# Fitting an antibody to a DUF4258 protein, side chain by side chain

A tryptophan sits on one strand of this binding site, its broad ring system in the company of isoleucines, a leucine, an arginine and several aspartates. The target is a DUF4258 domain-containing protein from a Syntrophomonadaceae bacterium, and the sequence here may be just one domain of it. The binder is an antibody Fv. All structures and outcomes below are computed, and none comes from an experiment.

Target: MDIVVSQHAIKRYRKRTFSFDQSDQEVEALLANVVQKGQILSRRPGDVWELKYRDSYVVVDIDIDSDKVTVITFLGDQVYRRWAKKKEIMPRYVPRKVAR

Starting design: VH: EVKLVESGGGLVKPGGSLKLSCAASGFDIRNKVMSWVRQTADKRLEWVASIEPEGEIYYSGSVKGRFTISRDIARNILYLQMSSLRSEDTAMYYCARMDDFFKVFSYWGQGTLVTVSA VL: DVVVTQTPLSLPVSLGDQASISCRSSQSLLDSNGLNSLEWYLQKPGQSPKLLIYKASNRHSGVPDRFSGSGSGTDFTLKISRVEAEDLGVYYCFQSYDDTFTFGGGTKLEIK

The predicted pose of the binder on its target:
């Protein structure tokens, strides 16, 4: 499995965890770990998937044919998601069935 | 481009041995779950064996103890050593690769025919 | 051992008809992620099997939208809304929930 972490996801990770002292490589490793060890929460429109590992939530694109997973964005950790919910900045998450 | 090409099939007598090969290109077989799946004349499909990236090997009950899956990482070749062959082992043998995330058979070879007959 | 049973074994249709194929599992295929470990493969005449539907309901890349998969737990259905000549062949369901992998017996889609 080839895991690609977008620059957007790295930026979102730093912003939404309020952590700015990690290198790009350290953040890439953390987000790649969500792909390797995480659980699927839901399928989203546009053939993308929401994954969680411990306190990290991401959206990924999964290409079966190339065996490539792209981390498109980081949704936040539990601290950020709770804070954003109180400020009404983030849509309420609702798990979806895999199939429509 | 991912490609799987099986070879080594043929006619063999019961109790005989045969070694199948699957030449893989476009990816490294070390990093994928590689499998053998066979199809009998009645079109039934049966999983035969798999080898995981870390080297863990699984066999179907029908072949355990008689067949050995292995790989040559340097040449990117998957093998199936078949021994103590029986007439019920007559089938088209496919090499197949699973994707890493969903564990589905995303690539299949063309197959190689094994006929076990007196 | 997980057994998957397909019905019907043979499905004669006219071109343009809807086709429906059932797959039933001896135990639930629903995993802790809410995904069903059930695939559909199509083998066209003279070809090797190809992935059609994964995790019960997700079309593989390049599969026409006239194919749809549904079901959860133990009961699964593959539907073809308007059968075309290139859809003829043998359809297999496949379970990968267990540590051994099992194919259904196949459903031959053929012209009446």
């Amino acid at each position: 499995m080839d895991i690609v972490v977008s620059q957007h996801a790295i930026k979102r990770y730093r912003k939404r965890t309020f952590s700015f002292d990690q290198s790009d490589q350290e953040v890439e490793a953390l987000l790649a770990n969500v792909v390797q060890k995480g659980q699927i929460l839901s399928r989203r429109p546009g053939d993308v998937w929401e994954l969680k590992y411990r306190d990290s939530y991401v959206v990924v694109d999964i290409d079966i044919d190339s065996d490539k997973v792209t981390v498109i964005t980081f949704l936040g950790d539990q601290v950020y998601r709770r804070w954003a919910k109180k400020k009404e900045i983030m849509p309420r998450y609702v798990p979806r069935k895999v199939a429509r | 481009e991912v490609k799987l090409v099986e070879s080594g099939g043929g006619l063999v007598k019961p109790g005989g041995s045969l070694k199948l090969s699957c030449a893989a290109s476009g990816f490294d077989i070390r990093n994928k779950v590689m499998s053998w799946v066979r199809q009998t004349a009645d079109k039934r499909l049966e999983w035969v064996a798999s080898i995981e990236p870390e080297g863990e090997i699984y066999y179907s009950g029908s072949v355990k103890g008689r067949f050995t899956i292995s790989r040559d990482i340097a040449r990117n070749i998957l093998y199936l050593q078949m021994s103590s062959l029986r007439s019920e082992d007559t089938a088209m043998y496919y090499c197949a690769r699973m994707d890493d995330f969903f564990k589905v058979f995303s690539y299949w070879g063309q197959g190689t025919l094994v006929t076990v007959s007196a | 051992d997980v057994v998957v049973t397909q019905t019907p074994l043979s499905l004669p249709v006219s071109l343009g008809d809807q086709a429906s194929i059932s797959c039933r599992s001896s135990q639930s295929l629903l995993d802790s992620n809410g995904l069903n470990s059930l695939e559909w493969y199509l083998q066209k005449p003279g070809q090797s099997p190809k992935l059609l539907i994964y995790k019960a309901s997700n079309r593989h890349s390049g599969v026409p939208d006239r194919f749809s998969g549904s079901g959860s737990g133990t009961d699964f259905t593959l539907k073809i809304s308007r059968v075309e000549a290139e859809d003829l062949g043998v359809y297999y369901c496949f379970q990968s929930y267990d540590d051994t992998f099992t194919f259904g017996g196949g459903t031959k889609l053929e012209i009446k």

Numbering runs sequentially along each chain rather than following an antibody scheme. Binder residues are marked VH or VL, and unmarked ones belong to the target. Each variant is built on the best design so far and compared with it.

## 1. VH Val104 and VL Asn58

Q: What happens with serine in place of VH Val104 and aspartate in place of VL Asn58?

A: Computed binding drops sharply, and the starting design stays. VH Val104, in CDR-H3, normally rests against Ile64, while VL Asn58, in CDR-L2, hydrogen bonds to Arg43 and touches Trp49. Aspartate might seem a natural partner for arginine, but the variant has no reliable modelled placement. Losing valine's hydrophobic surface could be the cause, though the two substitutions cannot be separated.

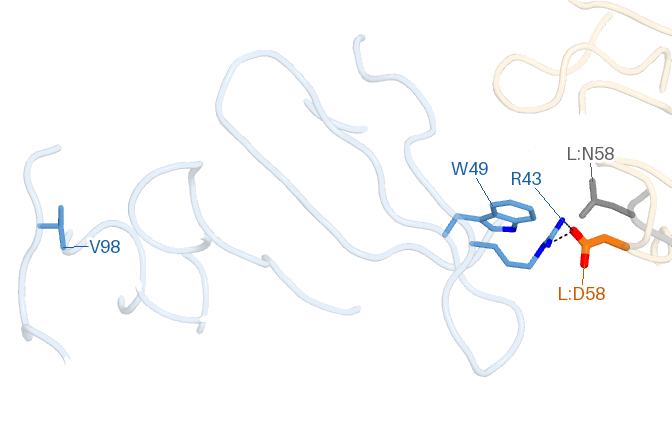
Aspartate in place of VL Asn58 near Arg43, Trp49 and Val98, with the old side chain gray, the new one orange and target residues blue. The close-ups each come from a single predicted structure, whose polar contacts are dashed; only those that persist from model to model count as bonds in the text.

## 2. VH Asp99

Q: How does asparagine fare in place of VH Asp99, in CDR-H3?

A: It is predicted to bind more tightly and becomes the best design so far. The aspartate lies against Ile64 with its negative charge close to that of Asp67. Asparagine keeps the packing and adds hydrogen bonds to Asp67 and the Ile64 backbone. A neutral amide of similar size apparently turns repulsion into attraction.

Nearby, VH Asn31 gains a backbone hydrogen bond with Met1, and VH Lys32 a salt bridge with Asp2. VH Asp100 loses its bond to the Met1 backbone, along with its packing and charge conflict with Asp67.

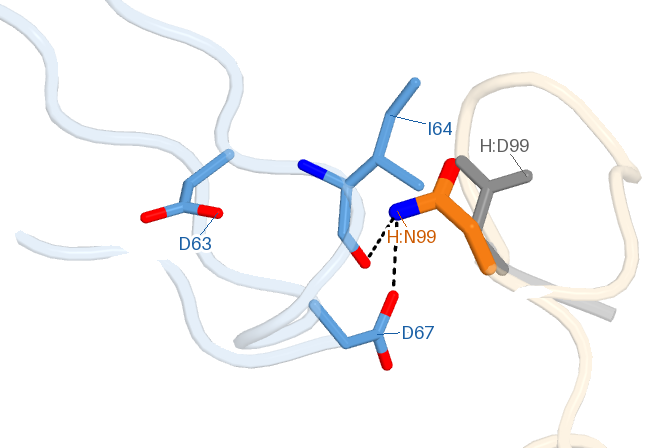
Asparagine in place of VH Asp99, with Asp63, Ile64 and Asp67.

## 3. VH Lys32 and VL Tyr97

Q: What about arginine in place of VH Lys32, together with leucine in place of VL Tyr97?

A: The predicted effect is positive, and both are carried forward. In CDR-H1, arginine keeps lysine's salt bridges to Asp2 and Asp67 and adds a hydrogen bond to the Asp67 backbone, as its wider fan of donors allows. VL Asn33 also picks up a bond to the Ile40 backbone. VL position 97, in CDR-L3, has no lasting target contact with either residue. Arginine is the more obvious explanation, but it is not tested alone.

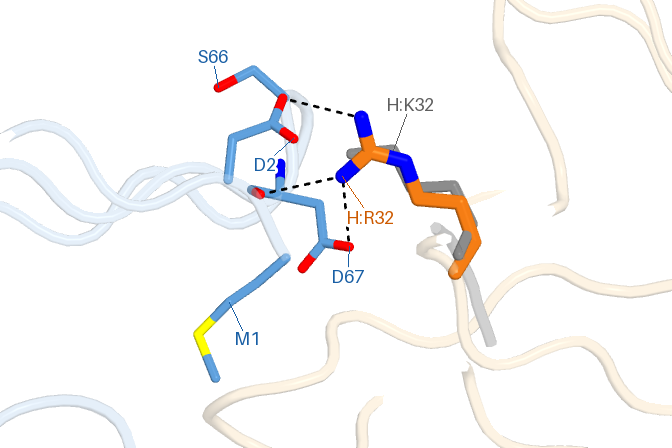
Arginine in place of VH Lys32, with Met1, Asp2, Ser66 and Asp67.

## 4. VH Asp100

Q: What does valine do in place of VH Asp100, in CDR-H3?

A: This variant scores far below the best design so far in predicted binding and is dropped. Like aspartate, valine touches Met1 and bonds to Asp67 through its backbone. The only loss is the contact between neighbouring VH Phe101 and Val35, which hardly explains so large a fall. Perhaps a branched, nonpolar side chain suits this part of the loop poorly.

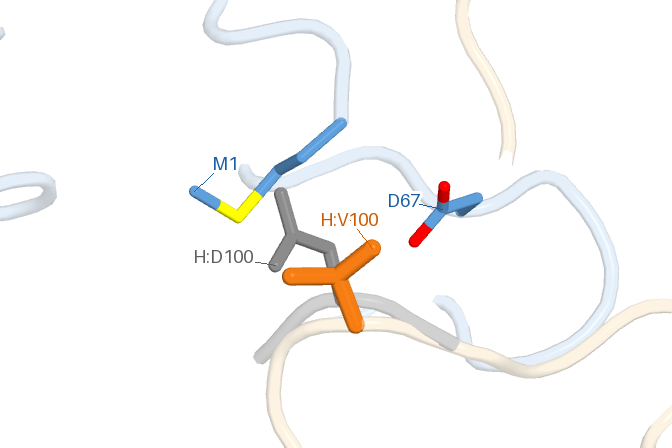
Valine in place of VH Asp100, beside Met1 and Asp67.

## 5. VH Phe101

Q: And tryptophan in place of VH Phe101, one step along the loop?

A: It is expected to hurt badly, so phenylalanine stays. That ring nestles among Met1, Val35, Ile40, Leu51, Ile62 and Val69. Tryptophan reaches all of these except Val69, and VL Asn33 loses its contact with Gln39 and its bond to the Ile40 backbone. The larger ring probably sits less well in the pocket and disturbs the surrounding fit.

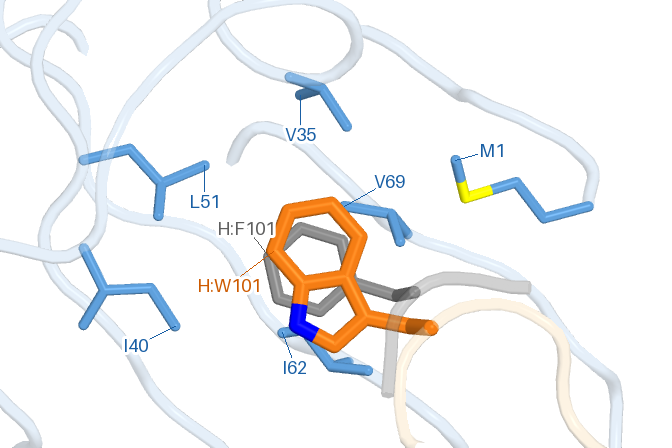
Tryptophan in place of VH Phe101, among Met1, Val35, Ile40, Leu51, Ile62 and Val69.

## 6. VH Tyr107

Q: What follows from phenylalanine in place of VH Tyr107, at the end of CDR-H3?

A: Computed binding is essentially unchanged, and tyrosine is kept. Both rings lie against Asp65, but removing the hydroxyl removes a hydrogen bond to its backbone. That bond seems to add little, perhaps because water serves equally well.

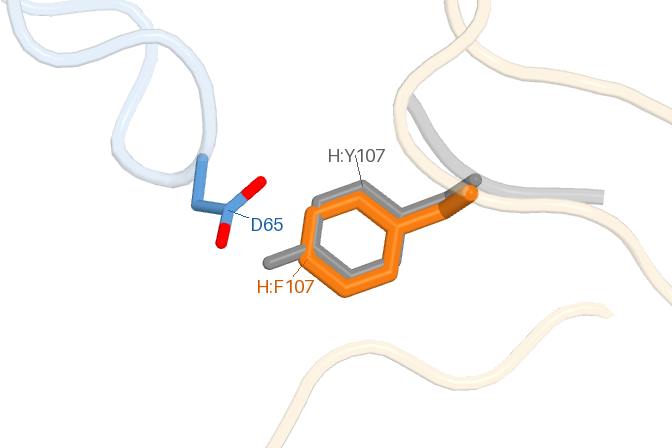
Phenylalanine in place of VH Tyr107, next to Asp65.

## 7. VH Phe102, VL Tyr54 and VL Ser61

Q: What comes of proline in place of VH Phe102, glycine in place of VL Tyr54 and phenylalanine in place of VL Ser61?

A: The trio is predicted to bind far more weakly, and none is retained. VH Phe102, in CDR-H3, covers Trp49, Ile62 and Ile64, and the framework residue VL Tyr54 also leans on Ile64. VL Ser61, in CDR-L2, has no regular contact. The variant finds no dependable docking position, plausibly because two aromatic rings vanish at once, although the blame cannot be divided.

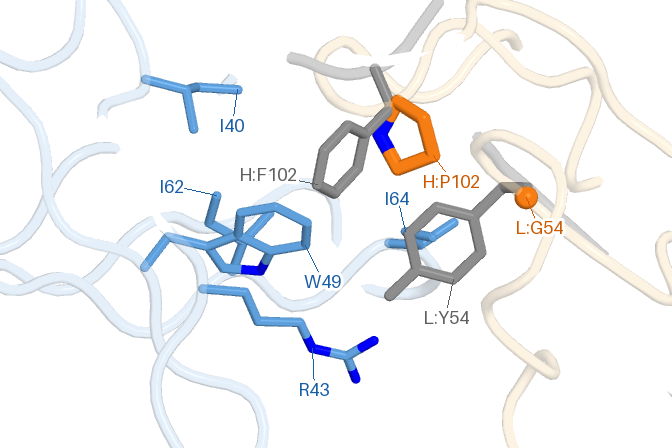
Proline in place of VH Phe102 and glycine in place of VL Tyr54, laid onto the earlier design's pose with Ile40, Arg43, Trp49, Ile62 and Ile64.

## 8. VH Asn31

Q: How does histidine compare in place of VH Asn31, in CDR-H1?

A: The predicted effect is neutral, so asparagine remains. Both residues bond to Met1 from backbone to backbone, which probably leaves the side chain with little to do.

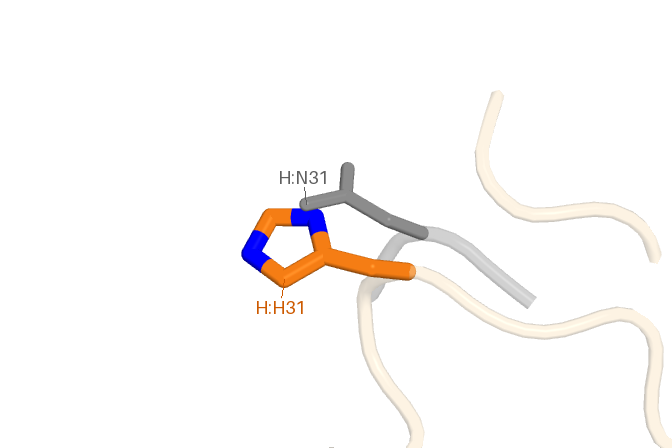
Histidine in place of VH Asn31, with no target residue near enough to draw.

## 9. VH Arg97 and VH Ser106

Q: What results from glycine in place of VH Arg97 and threonine in place of VH Ser106, both in CDR-H3?

A: Computed binding goes down steeply, and the pair is discarded. Threonine presses on Ile64, which serine only grazes, but glycine gives up arginine's hydrogen bond to the Asp65 backbone. VH Arg32 now bonds to that backbone instead, abandoning both salt bridges and its bond to the Asp67 backbone. The pair seems to unravel the network serving the target's aspartates.

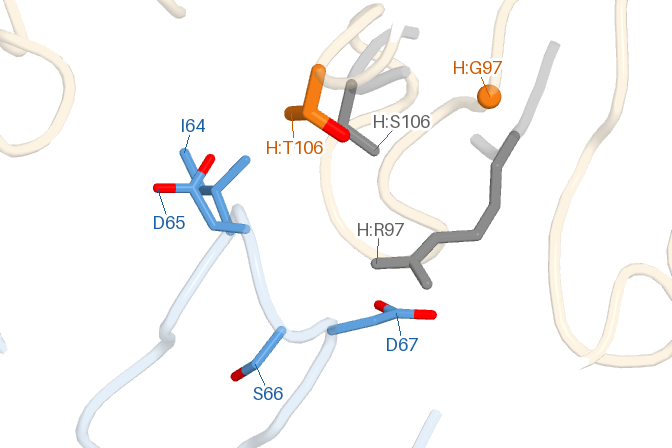
Glycine in place of VH Arg97 and threonine in place of VH Ser106, with Ile64, Asp65, Ser66 and Asp67.

## 10. VH Phe102

Q: What is the effect of leucine in place of VH Phe102?

A: The predicted effect is strongly negative, and phenylalanine stays. Leucine still meets Ile62 and Ile64 but no longer reaches Trp49. Being hydrophobic is apparently not enough here: the position seems to need a ring broad enough to span all three.

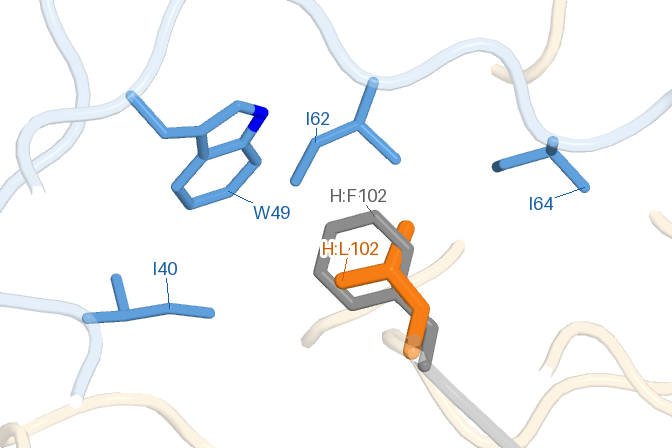
Leucine in place of VH Phe102, with Ile40, Trp49, Ile62 and Ile64.

## 11. VL His60

Q: Where does arginine in place of VL His60, in CDR-L2, leave the design?

A: It is predicted to bind much more weakly and is set aside. Histidine does two jobs, packing against Ile64 and hydrogen bonding to Asp65. Arginine forms a salt bridge with Asp65 but leaves Ile64. Meanwhile, VH Arg32 loses its bond to the Asp67 backbone, and VH Phe101 slips off Val35. The new charge pair does not appear to repay the lost fit.

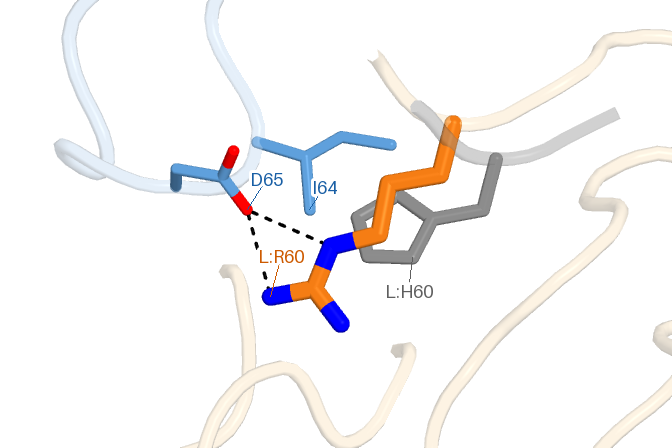
Arginine in place of VL His60, beside Ile64 and Asp65.

## 12. VH Phe101 and VH Phe102

Q: What happens with leucine in place of VH Phe101 and serine in place of VH Phe102?

A: Together they are expected to hurt severely, and both rings are kept. One phenylalanine fills the pocket around Leu51 and the other reaches Trp49. Without them, no convincing complex emerges. This fits a central role for the pair, without showing how leucine alone would fare at VH position 101.

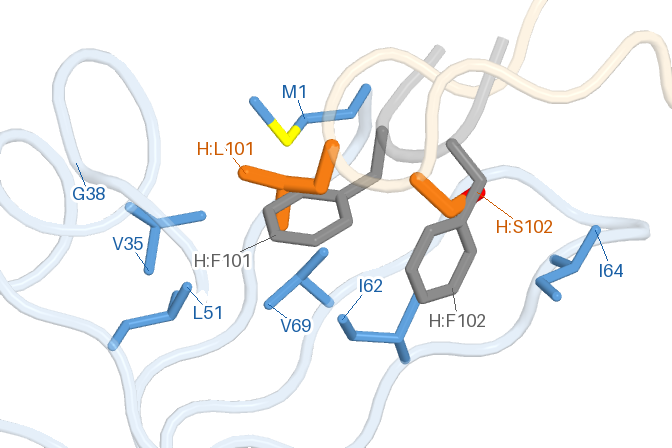
Leucine in place of VH Phe101 and serine in place of VH Phe102, with Met1, Val35, Gly38, Leu51, Ile62, Ile64 and Val69.

## 13. VH Glu56, VH Asp100 and VL Asp98

Q: How about asparagine in place of VH Glu56, glutamate in place of VH Asp100 and glycine in place of VL Asp98?

A: Computed binding goes up, making this the best design so far. Glutamate keeps aspartate's contacts, and its longer side chain adds a hydrogen bond to the Met1 backbone, though it brings negative charge near Asp67. The other positions, in CDR-H2 and CDR-L3, make no consistent target contact before or after. Removing their two negative charges might still help against an aspartate-rich site, so no single substitution can claim the gain.

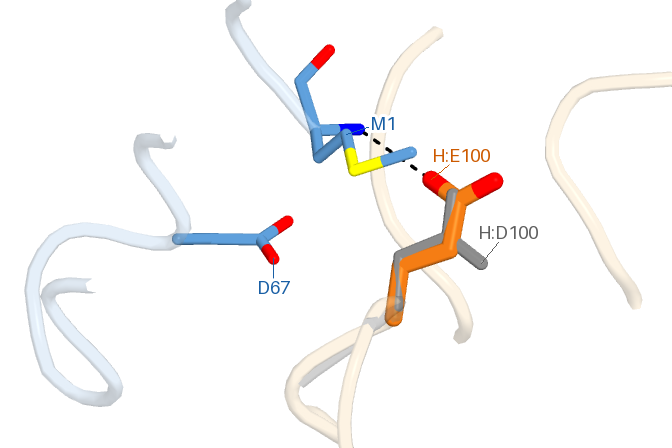
Glutamate in place of VH Asp100, beside Met1 and Asp67.

## 14. VH Phe102

Q: What does lysine do in place of VH Phe102?

A: Predicted binding falls far below the best design so far, which stands. The ring's contacts with Trp49, Ile62 and Ile64 give way to an uncertain placement of the whole antibody. A flexible, charged side chain is probably a poor cover for this nonpolar patch.

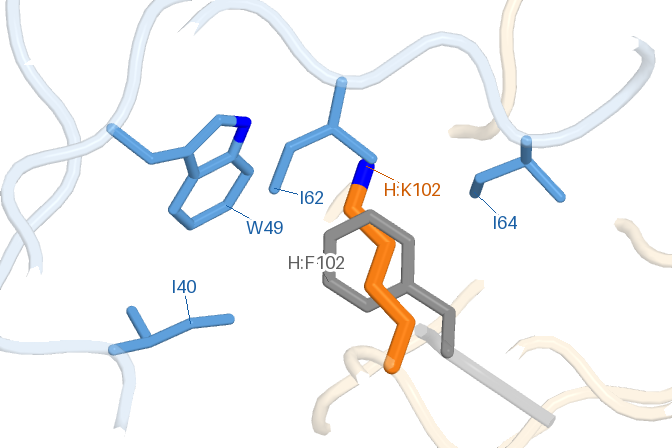
Lysine in place of VH Phe102, with Ile40, Trp49, Ile62 and Ile64.

## 15. VH Ser106 and VL Tyr54

Q: What comes of phenylalanine in place of VH Ser106 and leucine in place of VL Tyr54?

A: The pair is expected to hurt, and neither is adopted. Phenylalanine packs against Ile64 and Asp65, which serine merely brushes, while leucine keeps tyrosine's contact with Ile64 but loses Trp49. VL Leu35 also leaves Trp49, VH Val104 leaves Ile64, and VH Arg32 loses its bond to the Asp67 backbone. New contacts from VH Phe102 to Ile40, and from VL Asn33 to Gln39 and Leu41, apparently fail to compensate.

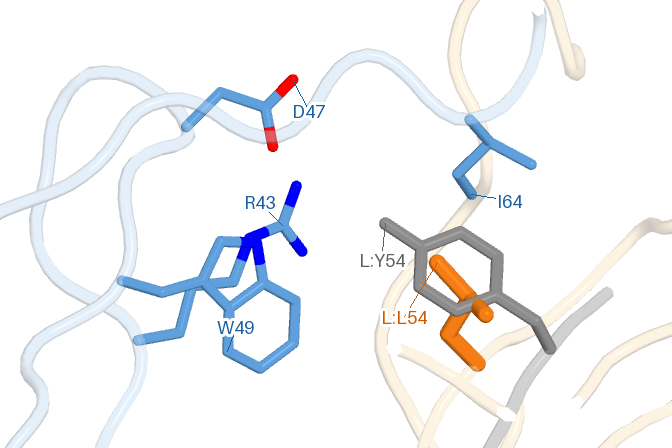
Leucine in place of VL Tyr54, with Arg43, Asp47, Trp49 and Ile64.

## The best design

Variant 13 is the best overall, with a confidently modelled interface and predicted binding far above the start. It carries Arg32, Asn56, Asn99 and Glu100 in VH, and Leu97 and Gly98 in VL.

Final design: VH: EVKLVESGGGLVKPGGSLKLSCAASGFDIRNRVMSWVRQTADKRLEWVASIEPEGNIYYSGSVKGRFTISRDIARNILYLQMSSLRSEDTAMYYCARMNEFFKVFSYWGQGTLVTVSA VL: DVVVTQTPLSLPVSLGDQASISCRSSQSLLDSNGLNSLEWYLQKPGQSPKLLIYKASNRHSGVPDRFSGSGSGTDFTLKISRVEAEDLGVYYCFQSLGDTFTFGGGTKLEIK

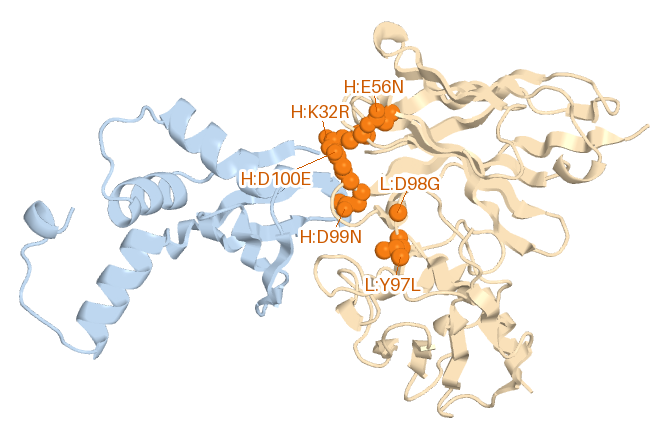
The final complex, with the target pale blue, the binder pale orange and side chains that differ from the start as orange spheres.

## What this target wants

The predictions favor two phenylalanines at the hydrophobic centre: VH Phe101 against Met1, Ile40, Leu51 and Ile62, and VH Phe102 across Trp49, Ile62 and Ile64. Around them, the best design keeps VH Val104, VL Tyr54 and VL His60 on Ile64, and VL Asn58 on Arg43.

Along the acidic edge, they favor a neutral amide at VH position 99 and designs with arginine at VH positions 32 and 97. VH position 100 appears to prefer aspartate or glutamate to valine. VH positions 31 and 107 tolerate the substitutions tried.

The predictions discourage enlarging VH Phe101, removing the ring of VH Phe102, uncovering Trp49, or trading the snug fit of VL His60 for a salt bridge.